# Side-chain replacements in a minibinder against a Marinoscillum Rieske protein

The target is a Rieske domain-containing protein from Marinoscillum.

Target sequence: MKEEVILFQSISALDSVLKDRKIIQISYNEQKYALTRFGTRVFVFEPKCPHFDYPLVEASVNGACRVVCPWHGYQFDLSTGQELIDRCRPLSVQEATWNADGQLVTQL

Starting binder sequence: NLPFYGRIRFTRMRETRRGLARDTYILTVLDRKVENGRIYFLIRIELYANGILIEGEDWISEEEYERLVQRLLDLFDDYEVEQ

Modelled complex:
Amino acid sequence: MKEEVILFQSISALDSVLKDRKIIQISYNEQKYALTRFGTRVFVFEPKCPHFDYPLVEASVNGACRVVCPWHGYQFDLSTGQELIDRCRPLSVQEATWNADGQLVTQL
Amino acid sequence: NLPFYGRIRFTRMRETRRGLARDTYILTVLDRKVENGRIYFLIRIELYANGILIEGEDWISEEEYERLVQRLLDLFDDYEVEQ
């Protein structure tokens, strides 16, 4: 069962760990996730590429808001998880949201 | 005038529904280099907060390091320089 978690208490806290279009890995309850930001939007996704399990912390995020796995160049849209031309299963990804208190929250 | 070598541990006590929680951010300088007359640091971060552990390493400029330290001083209540 997923539960609501506060990823960051403020945008300043986010800025202390994550630059735009960079990917970091986090651990929660012994489960690993990847995080990236696109401006003020933050996406939480599974840490390995759906195609061949390549670690996505080594991937890049392009200007079209897609994570690009360097192994075979597969691209996944961060808004939907869809691979560019449906060559594999979608990436499990969700967008965290900023609440009224300025905290970044998501369900994990 | 904070250290530009070694390790700094920042701590903050934060009120939650379950009482006080301690957030910890550890900033470590692992290496340094000079490129084009500018100093860069290889830093490691370790942030534990909200039940979440975040770890990362990056090369950042001396100016970026100074801005990061100032942000951490604003975000956290206390710090300790460790060797």

All structures and binding outcomes described here are computed predictions, not measurements.

## 1. Tyr25Val

Tyr25, on the binder's second strand, lies against target Ser16 and Val17 and hydrogen-bonds to the Ser16 backbone. Tyr25Val is predicted to impair binding severely, and the starting design stays. The variant has no reliable bound position, probably because valine has neither the ring that covers this target helix nor the hydroxyl that bonds to it.

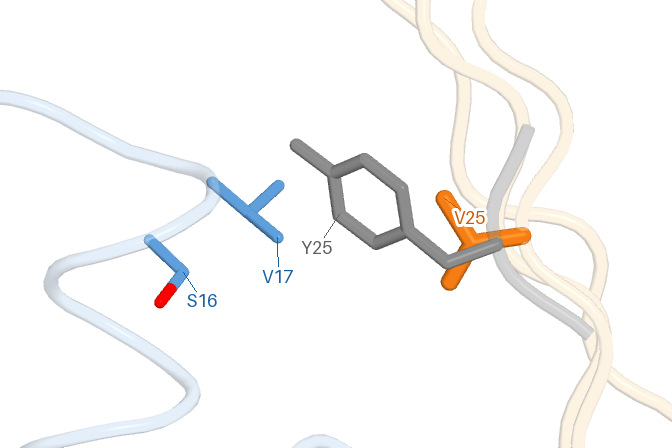
Tyr25Val beside target Ser16 and Val17, with the old side chain gray, the new one orange and target residues blue. Each close-up shows one of several predicted models, with close polar atoms joined by dashes; some don't hold up in repeat predictions, and the text doesn't count them.

## 2. Ile54Thr + Glu64Leu

Ile54, on the binder's fourth strand, contacts target Phe8, Val17, Ile24 and Ile26. Glu64, on the binder's helix, forms a salt bridge with target Lys19. The modelled complex is likely far looser than with the starting design. No dependable arrangement emerges. Putting a polar group in a hydrophobic patch, removing a charge, or both could be responsible.

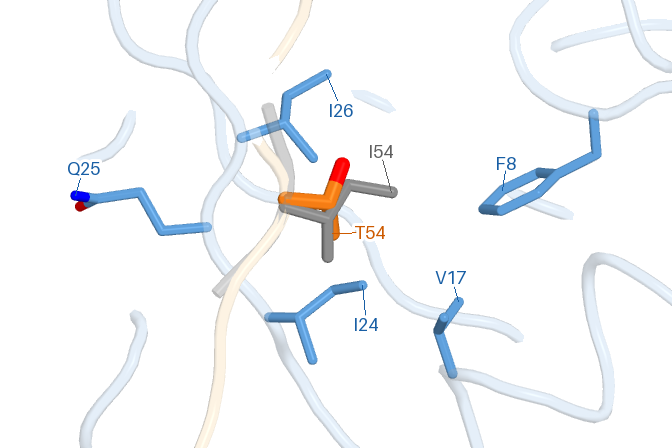
Ile54Thr, laid onto the earlier design's pose, with target Phe8, Val17, Ile24 and Ile26.

## 3. Leu47Tyr

Leu47, on the binder's third strand, touches target Val17. In the Leu47Tyr variant, the binder's predicted hold is much stronger, making this the best design so far. Tyr47 keeps Val17 and adds target Phe8, although binder Ile45 loses its packing against Val17. The larger aromatic side chain probably covers the hydrophobic patch more fully.

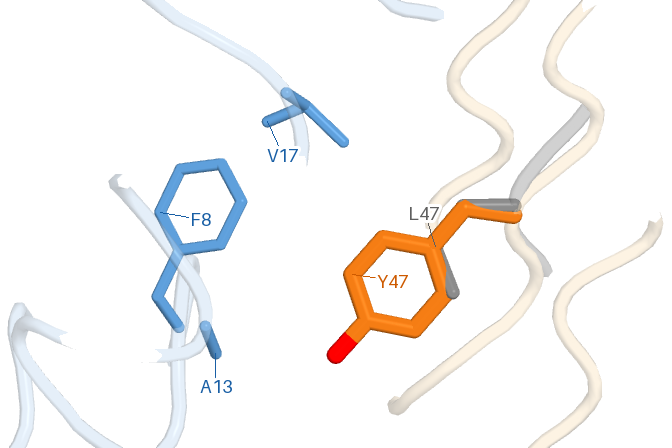
Leu47Tyr with target Phe8, Ala13 and Val17.

## 4. Thr24Ile + Tyr47Leu

Binder Thr24, on the second strand, has no lasting target contact, while Tyr47 meets target Phe8 and Val17. In a word, the prediction is worse, so Tyr47 stays. Ile24 makes no steady contact either, and Leu47 gives up Phe8. That loss seems to outweigh a restored contact at binder Ile45 and a new backbone hydrogen bond from binder Glu55 to target Gln25.

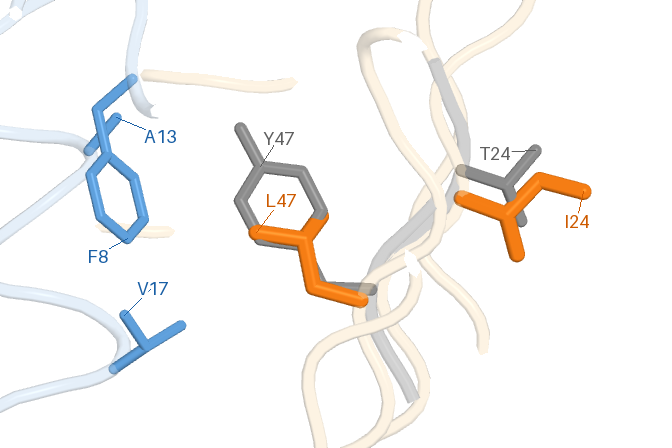
Thr24Ile + Tyr47Leu with target Phe8, Ala13 and Val17.

## 5. Ile52Phe + Ile54Phe

On the binder's fourth strand, Ile52 touches target Val5, Leu7 and Ile26, and Ile54 occupies the patch around target Phe8. This variant is predicted to be affinity-lowering and is set aside. Yet Phe52 adds target Tyr28 and Leu108, Phe54 adds target Leu7 and Leu35, and new polar contacts form. Binder Leu75 loses target Ala13, but the contacts do not readily explain the decline.

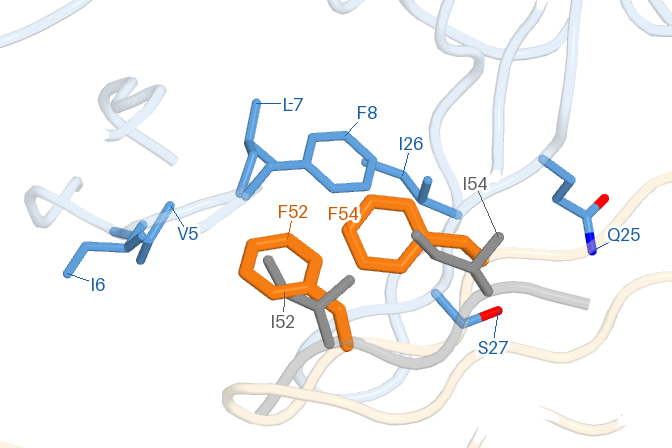
Ile52Phe + Ile54Phe with target Val5, Leu7, Phe8 and Ile26.

## 6. Ile54Trp + Glu64Trp

Binder Ile54 sits among target Phe8, Val17, Ile24 and Ile26, and binder Glu64 pairs with target Lys19. These replacements are expected to impair binding greatly and are not kept. The binder cannot be placed with confidence. Tryptophan may be too bulky at 54, and the lost charge at 64 may also matter.

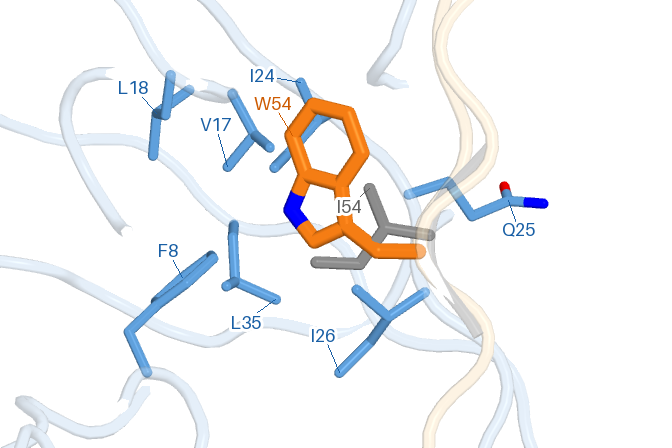
Ile54Trp with target Phe8, Val17, Ile24, Ile26 and Leu35.

## 7. Glu64Met

Here binder Glu64, the salt-bridge partner of target Lys19, changes alone. The computed complex is likely far looser than with the best design so far. No convincing binding mode remains, which suggests that this site favors an acidic side chain over a hydrophobic one. Position 64 could therefore account for variants 2 and 6 by itself.

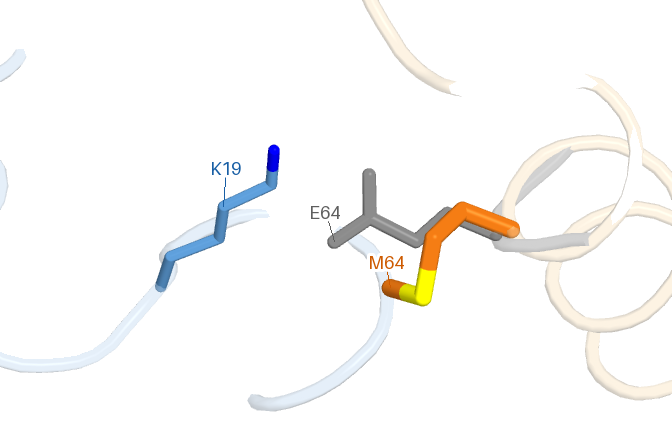
Glu64Met with target Lys19.

## 8. Tyr25Ile + Ile54Val

Binder Tyr25 rests on target Ser16 and Val17, and binder Ile54 on the adjoining hydrophobic patch. In this variant the predicted hold is much weaker, and both replacements are dropped. The bound position becomes uncertain. Both side chains shrink, though variant 1 suggests that losing the tyrosine could suffice.

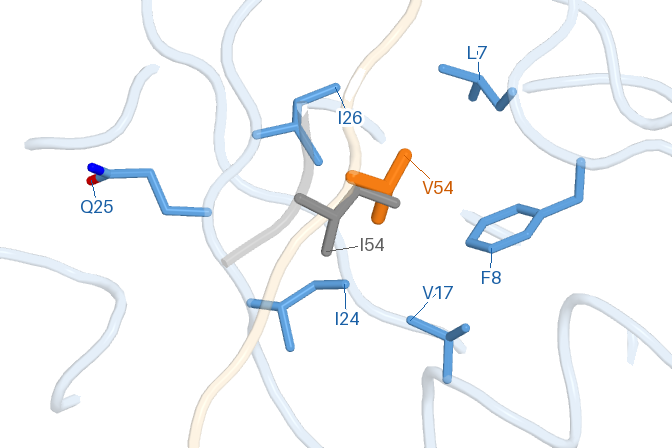
Ile54Val with target Phe8, Val17, Ile24 and Ile26.

## 9. Arg18Lys

Arg18 lies in a binder loop and makes no persistent target contact. The prediction for Arg18Lys is essentially neutral, and it is not carried forward. Lysine also stays off the target and keeps the positive charge, so presumably little changes.

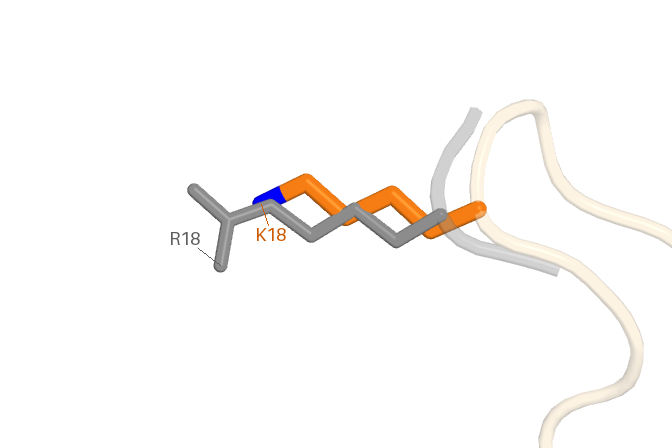
Arg18Lys, with no target residue close enough to draw.

## 10. Arg7Ile

Arg7, on the binder's first strand, has no steady partner on the target. Arg7Ile is predicted to be roughly affinity-preserving, and the best design so far stands. Isoleucine finds no partner either, which may be why even a change of charge is tolerated.

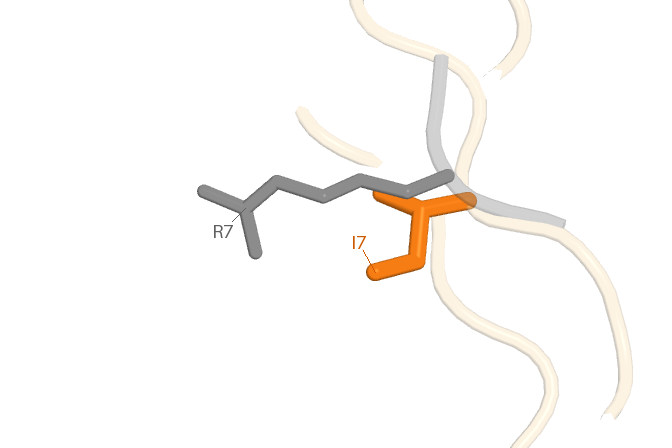
Arg7Ile, with no target residue near enough to show.

## 11. Tyr25Phe + Arg71Ile

Binder Tyr25 hydrogen-bonds to the backbone of target Ser16. Arg71, on the binder's helix, lies against target Asp15 and Ser16, forming a salt bridge to Asp15 and a hydrogen bond to target Ser12. The pair is predicted to impair binding sharply and is discarded. No trustworthy complex results. The missing tyrosine hydroxyl or a β-branched residue in the helix could be the cause.

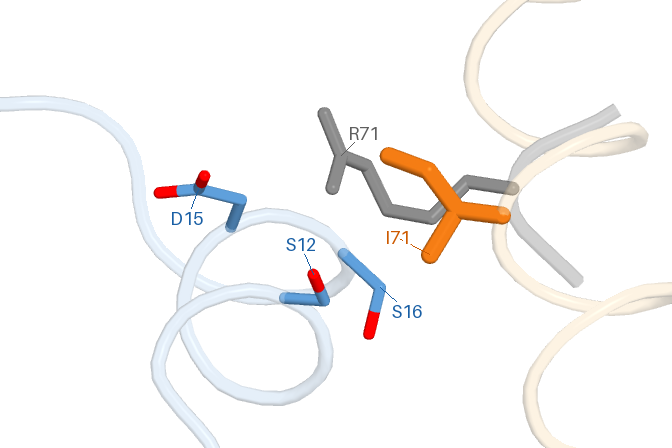
Arg71Ile with target Ser12, Asp15 and Ser16.

## 12. Ile45Leu + Arg71Leu

Binder Ile45, on the third strand, only grazes target Ser16 and Val17, while Arg71 engages target Ser12, Asp15 and Ser16. The modelled complex is likely about as tight as with the best design so far, which is retained. Leu45 contacts Val17, and Leu71 lies against all of arginine's former partners. This packing may offset the loss of arginine's polar bonds and of the salt bridge from binder Asp58 to target Lys19.

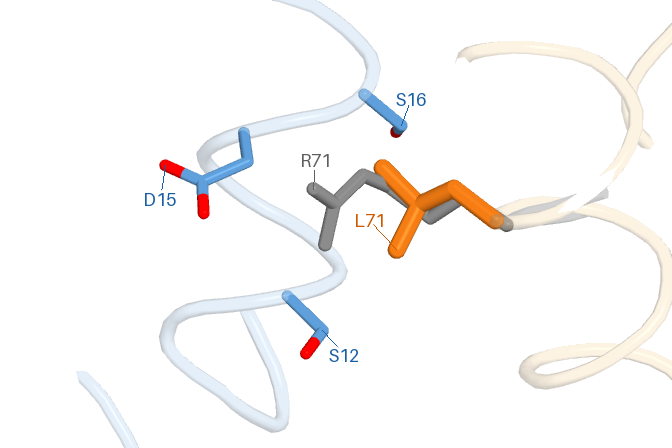
Arg71Leu with target Ser12, Asp15 and Ser16.

## 13. Ile54Phe + Arg71Leu

Binder Ile54 touches target Phe8, Val17, Ile24 and Ile26, and binder Arg71 bonds to target Ser12 and Asp15. In this variant the predicted hold is stronger, and both replacements join Tyr47 in the best design so far.

Phe54 extends to target Leu7 and Leu35, while Leu71 rests on target Asp15 and Ser16. Binder Glu55 gains hydrogen bonds to target Gln25, binder Asp58 meets target Lys22, and binder Leu75 leaves target Ala13. Fuller packing at 54 is a plausible reason, but neither replacement is tested alone. The contrast with variant 5 suggests that the value of Phe54 depends on what accompanies it.

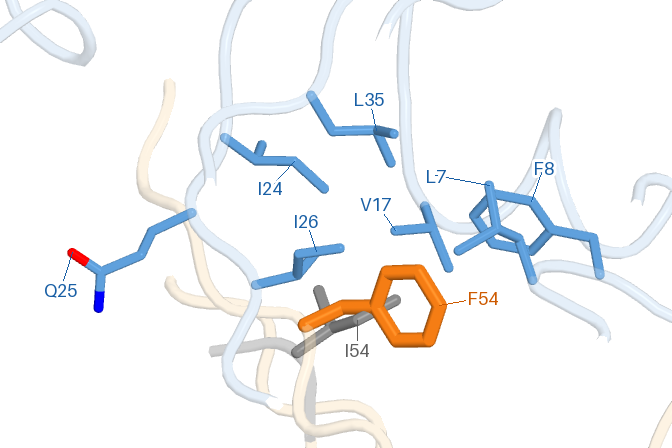
Ile54Phe with target Leu7, Phe8, Val17, Ile24, Ile26 and Leu35.

## 14. Leu72Phe + Leu75Phe

On the binder's helix, Leu72 just brushes target Ser16, and Leu75 contacts target Ser12. The prediction is, in short, far worse, so both leucines stay. The variant has no well-defined bound position. The rings may crowd the target helix or disturb the binder's own packing.

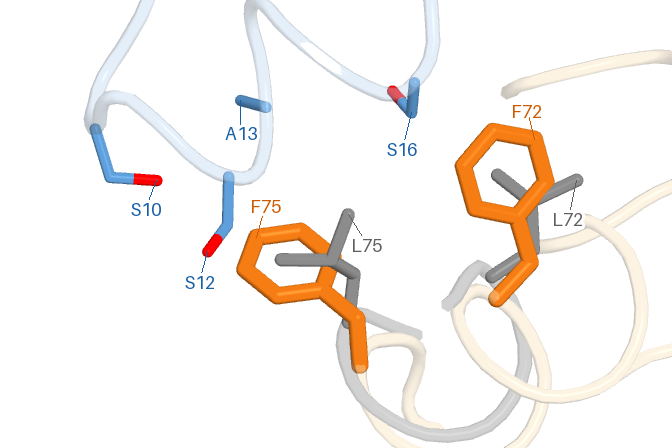
Leu72Phe + Leu75Phe, laid onto the earlier design's pose, with target Ser10, Ser12, Ala13 and Ser16.

## 15. Arg14Leu + Gly51Trp

Arg14, on the binder's first strand, touches target Gln9, and Gly51, in a binder loop, skims target Ser27 and Tyr28. The variant is computed to be affinity-lowering and is not kept. Leu14 retains Gln9 and Trp51 lies against Tyr28, but binder Tyr25, Ile52 and Phe54 lose target Val17, Val5 and Leu7, respectively. A bulky ring at the edge may displace the central contacts, though Arg14Leu could contribute.

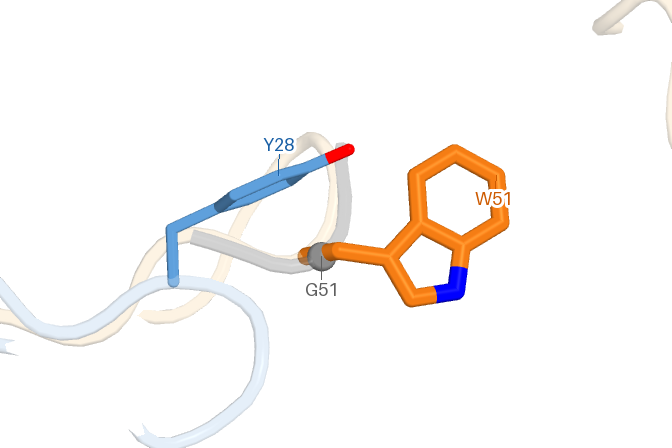
Gly51Trp with target Tyr28.

## 16. Leu53Ser + Leu75Ala

Leu53, on the binder's fourth strand, shares a backbone hydrogen bond with target Ser27, and binder Leu75 touches target Ser12. The pair is predicted to impair binding heavily and is dropped. Ser53 keeps the backbone bond, but Ala75 has no steady contact, and binder Phe54 loses target Leu7, Phe8 and Ile26. Either leucine may help to seat the binder against the hydrophobic patch.

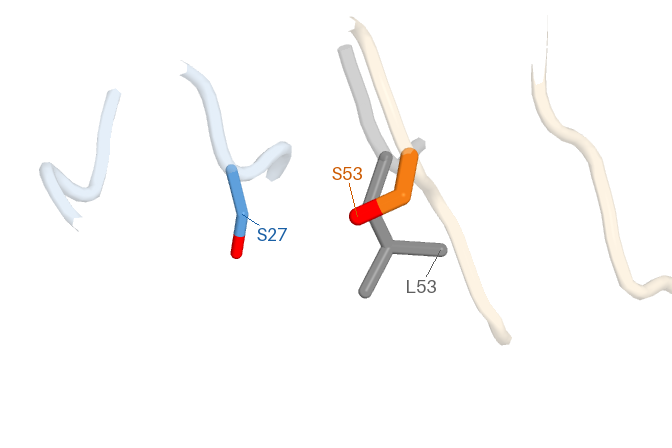
Leu53Ser with target Ser27.

## 17. Leu71Thr

Binder Leu71 covers target Asp15 and Ser16. The modelled complex bearing Leu71Thr is likely looser, so leucine remains. Thr71 scarcely reaches target Ser12 and Ser16, and binder Asp58 stops packing against target Lys22. Threonine is probably too short, and its β-branching suits a helix poorly.

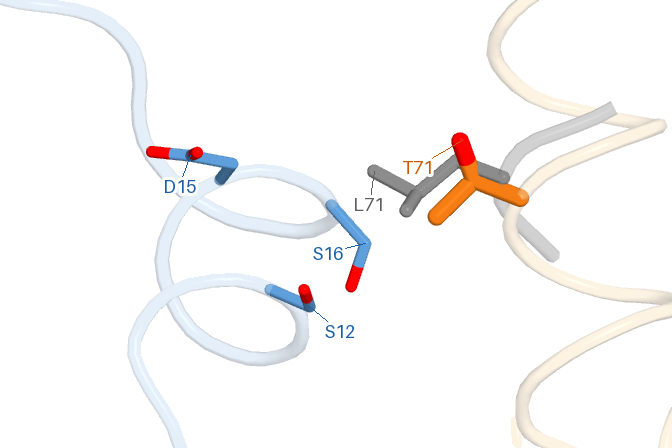
Leu71Thr with target Ser12, Asp15 and Ser16.

## 18. Tyr47Phe + Glu64Asp

Binder Tyr47 contacts target Phe8 and Val17, and binder Glu64 pairs with target Lys19. The predicted hold is about unchanged, and the variant is not adopted. Phe47 keeps both contacts, suggesting that the ring matters more than the hydroxyl. Asp64 has no steady contact, and binder Asp58 also loses its bridge to Lys19. Negative charge or polarity at 64 may thus matter more than a fixed salt bridge.

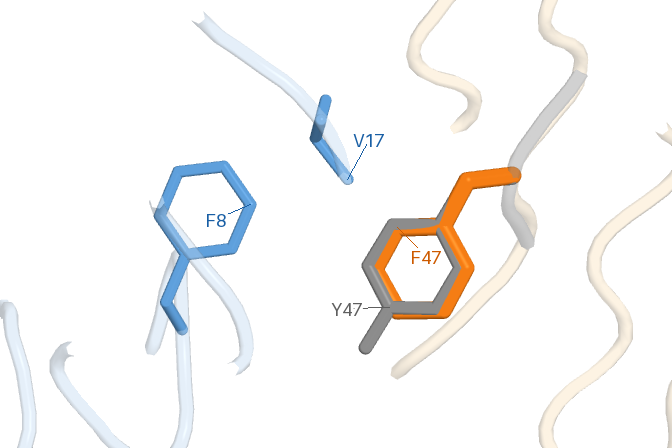
Tyr47Phe with target Phe8 and Val17.

## 19. Asn50Leu + Glu55Gln

Asn50, in a binder loop, hydrogen-bonds to the backbone of target Ile6, and Glu55, on the binder's fourth strand, bonds to target Gln25. Summed up in a word, the prediction is worse, and neither replacement is kept. Gln55 preserves its bonds, but Leu50 only brushes target Gln9 and Tyr28. Binder Tyr25 loses target Val17, and binder Ile52 loses target Ile26. The missing asparagine bond is the likelier cause, although it is not isolated.

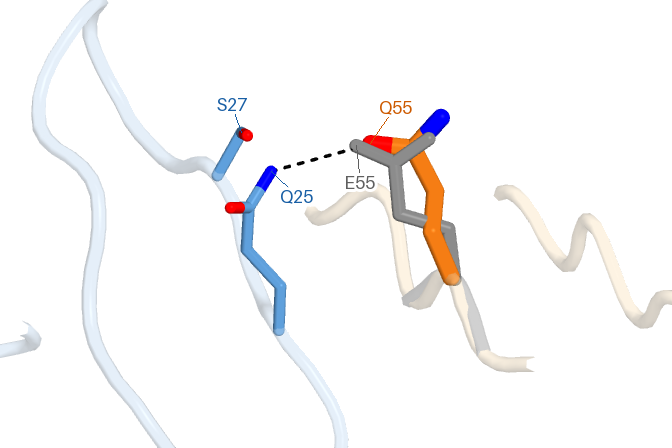
Glu55Gln with target Gln25 and Ser27.

## The final design and what the target favors

The best design overall is variant 13, carrying Leu47Tyr + Ile54Phe + Arg71Leu. It has a confidently modelled interface and is predicted to bind far better than the starting design.

Final binder sequence: NLPFYGRIRFTRMRETRRGLARDTYILTVLDRKVENGRIYFLIRIEYYANGILFEGEDWISEEEYERLVQLLLDLFDDYEVEQ

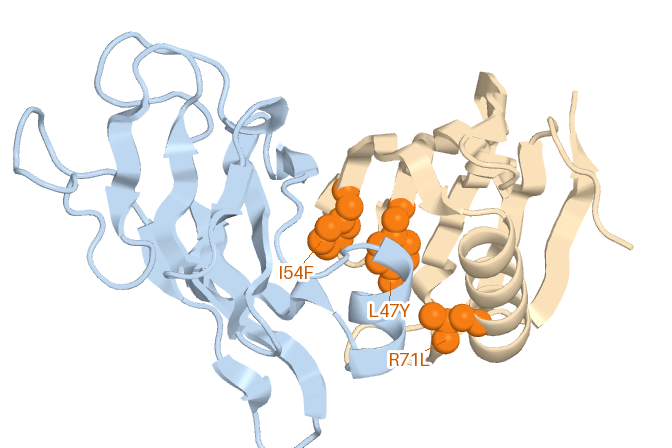
The final complex, with the target pale blue, the binder pale orange and the side chains that differ from the start as orange spheres.

The predictions favor broad coverage of the target's hydrophobic patch around Leu7, Phe8, Val17, Ile24 and Ile26. The binder supplies this with an aromatic ring at 47, isoleucine at 52 and phenylalanine at 54, the last favored in combination with Leu71. Beside the patch, the backbones of binder residues 53 and 55 pair with a target strand, while binder Tyr25 and Asn50 hydrogen-bond to the target backbone.

On the binder's helix, the predictions favor an acidic residue at 64, near target Lys19, and leucines at 71 and 75 against the target helix. Binder positions 7 and 18 tolerate the replacements tried.

The clearest changes to avoid in the binder are valine at 25, methionine at 64 and threonine at 71. Paired replacements also argue, less specifically, against other substitutes for Tyr25, large rings at 51, 52, 72 and 75, small side chains at 53 and 75, and leucine at 50. Added contacts alone do not ensure better predicted binding.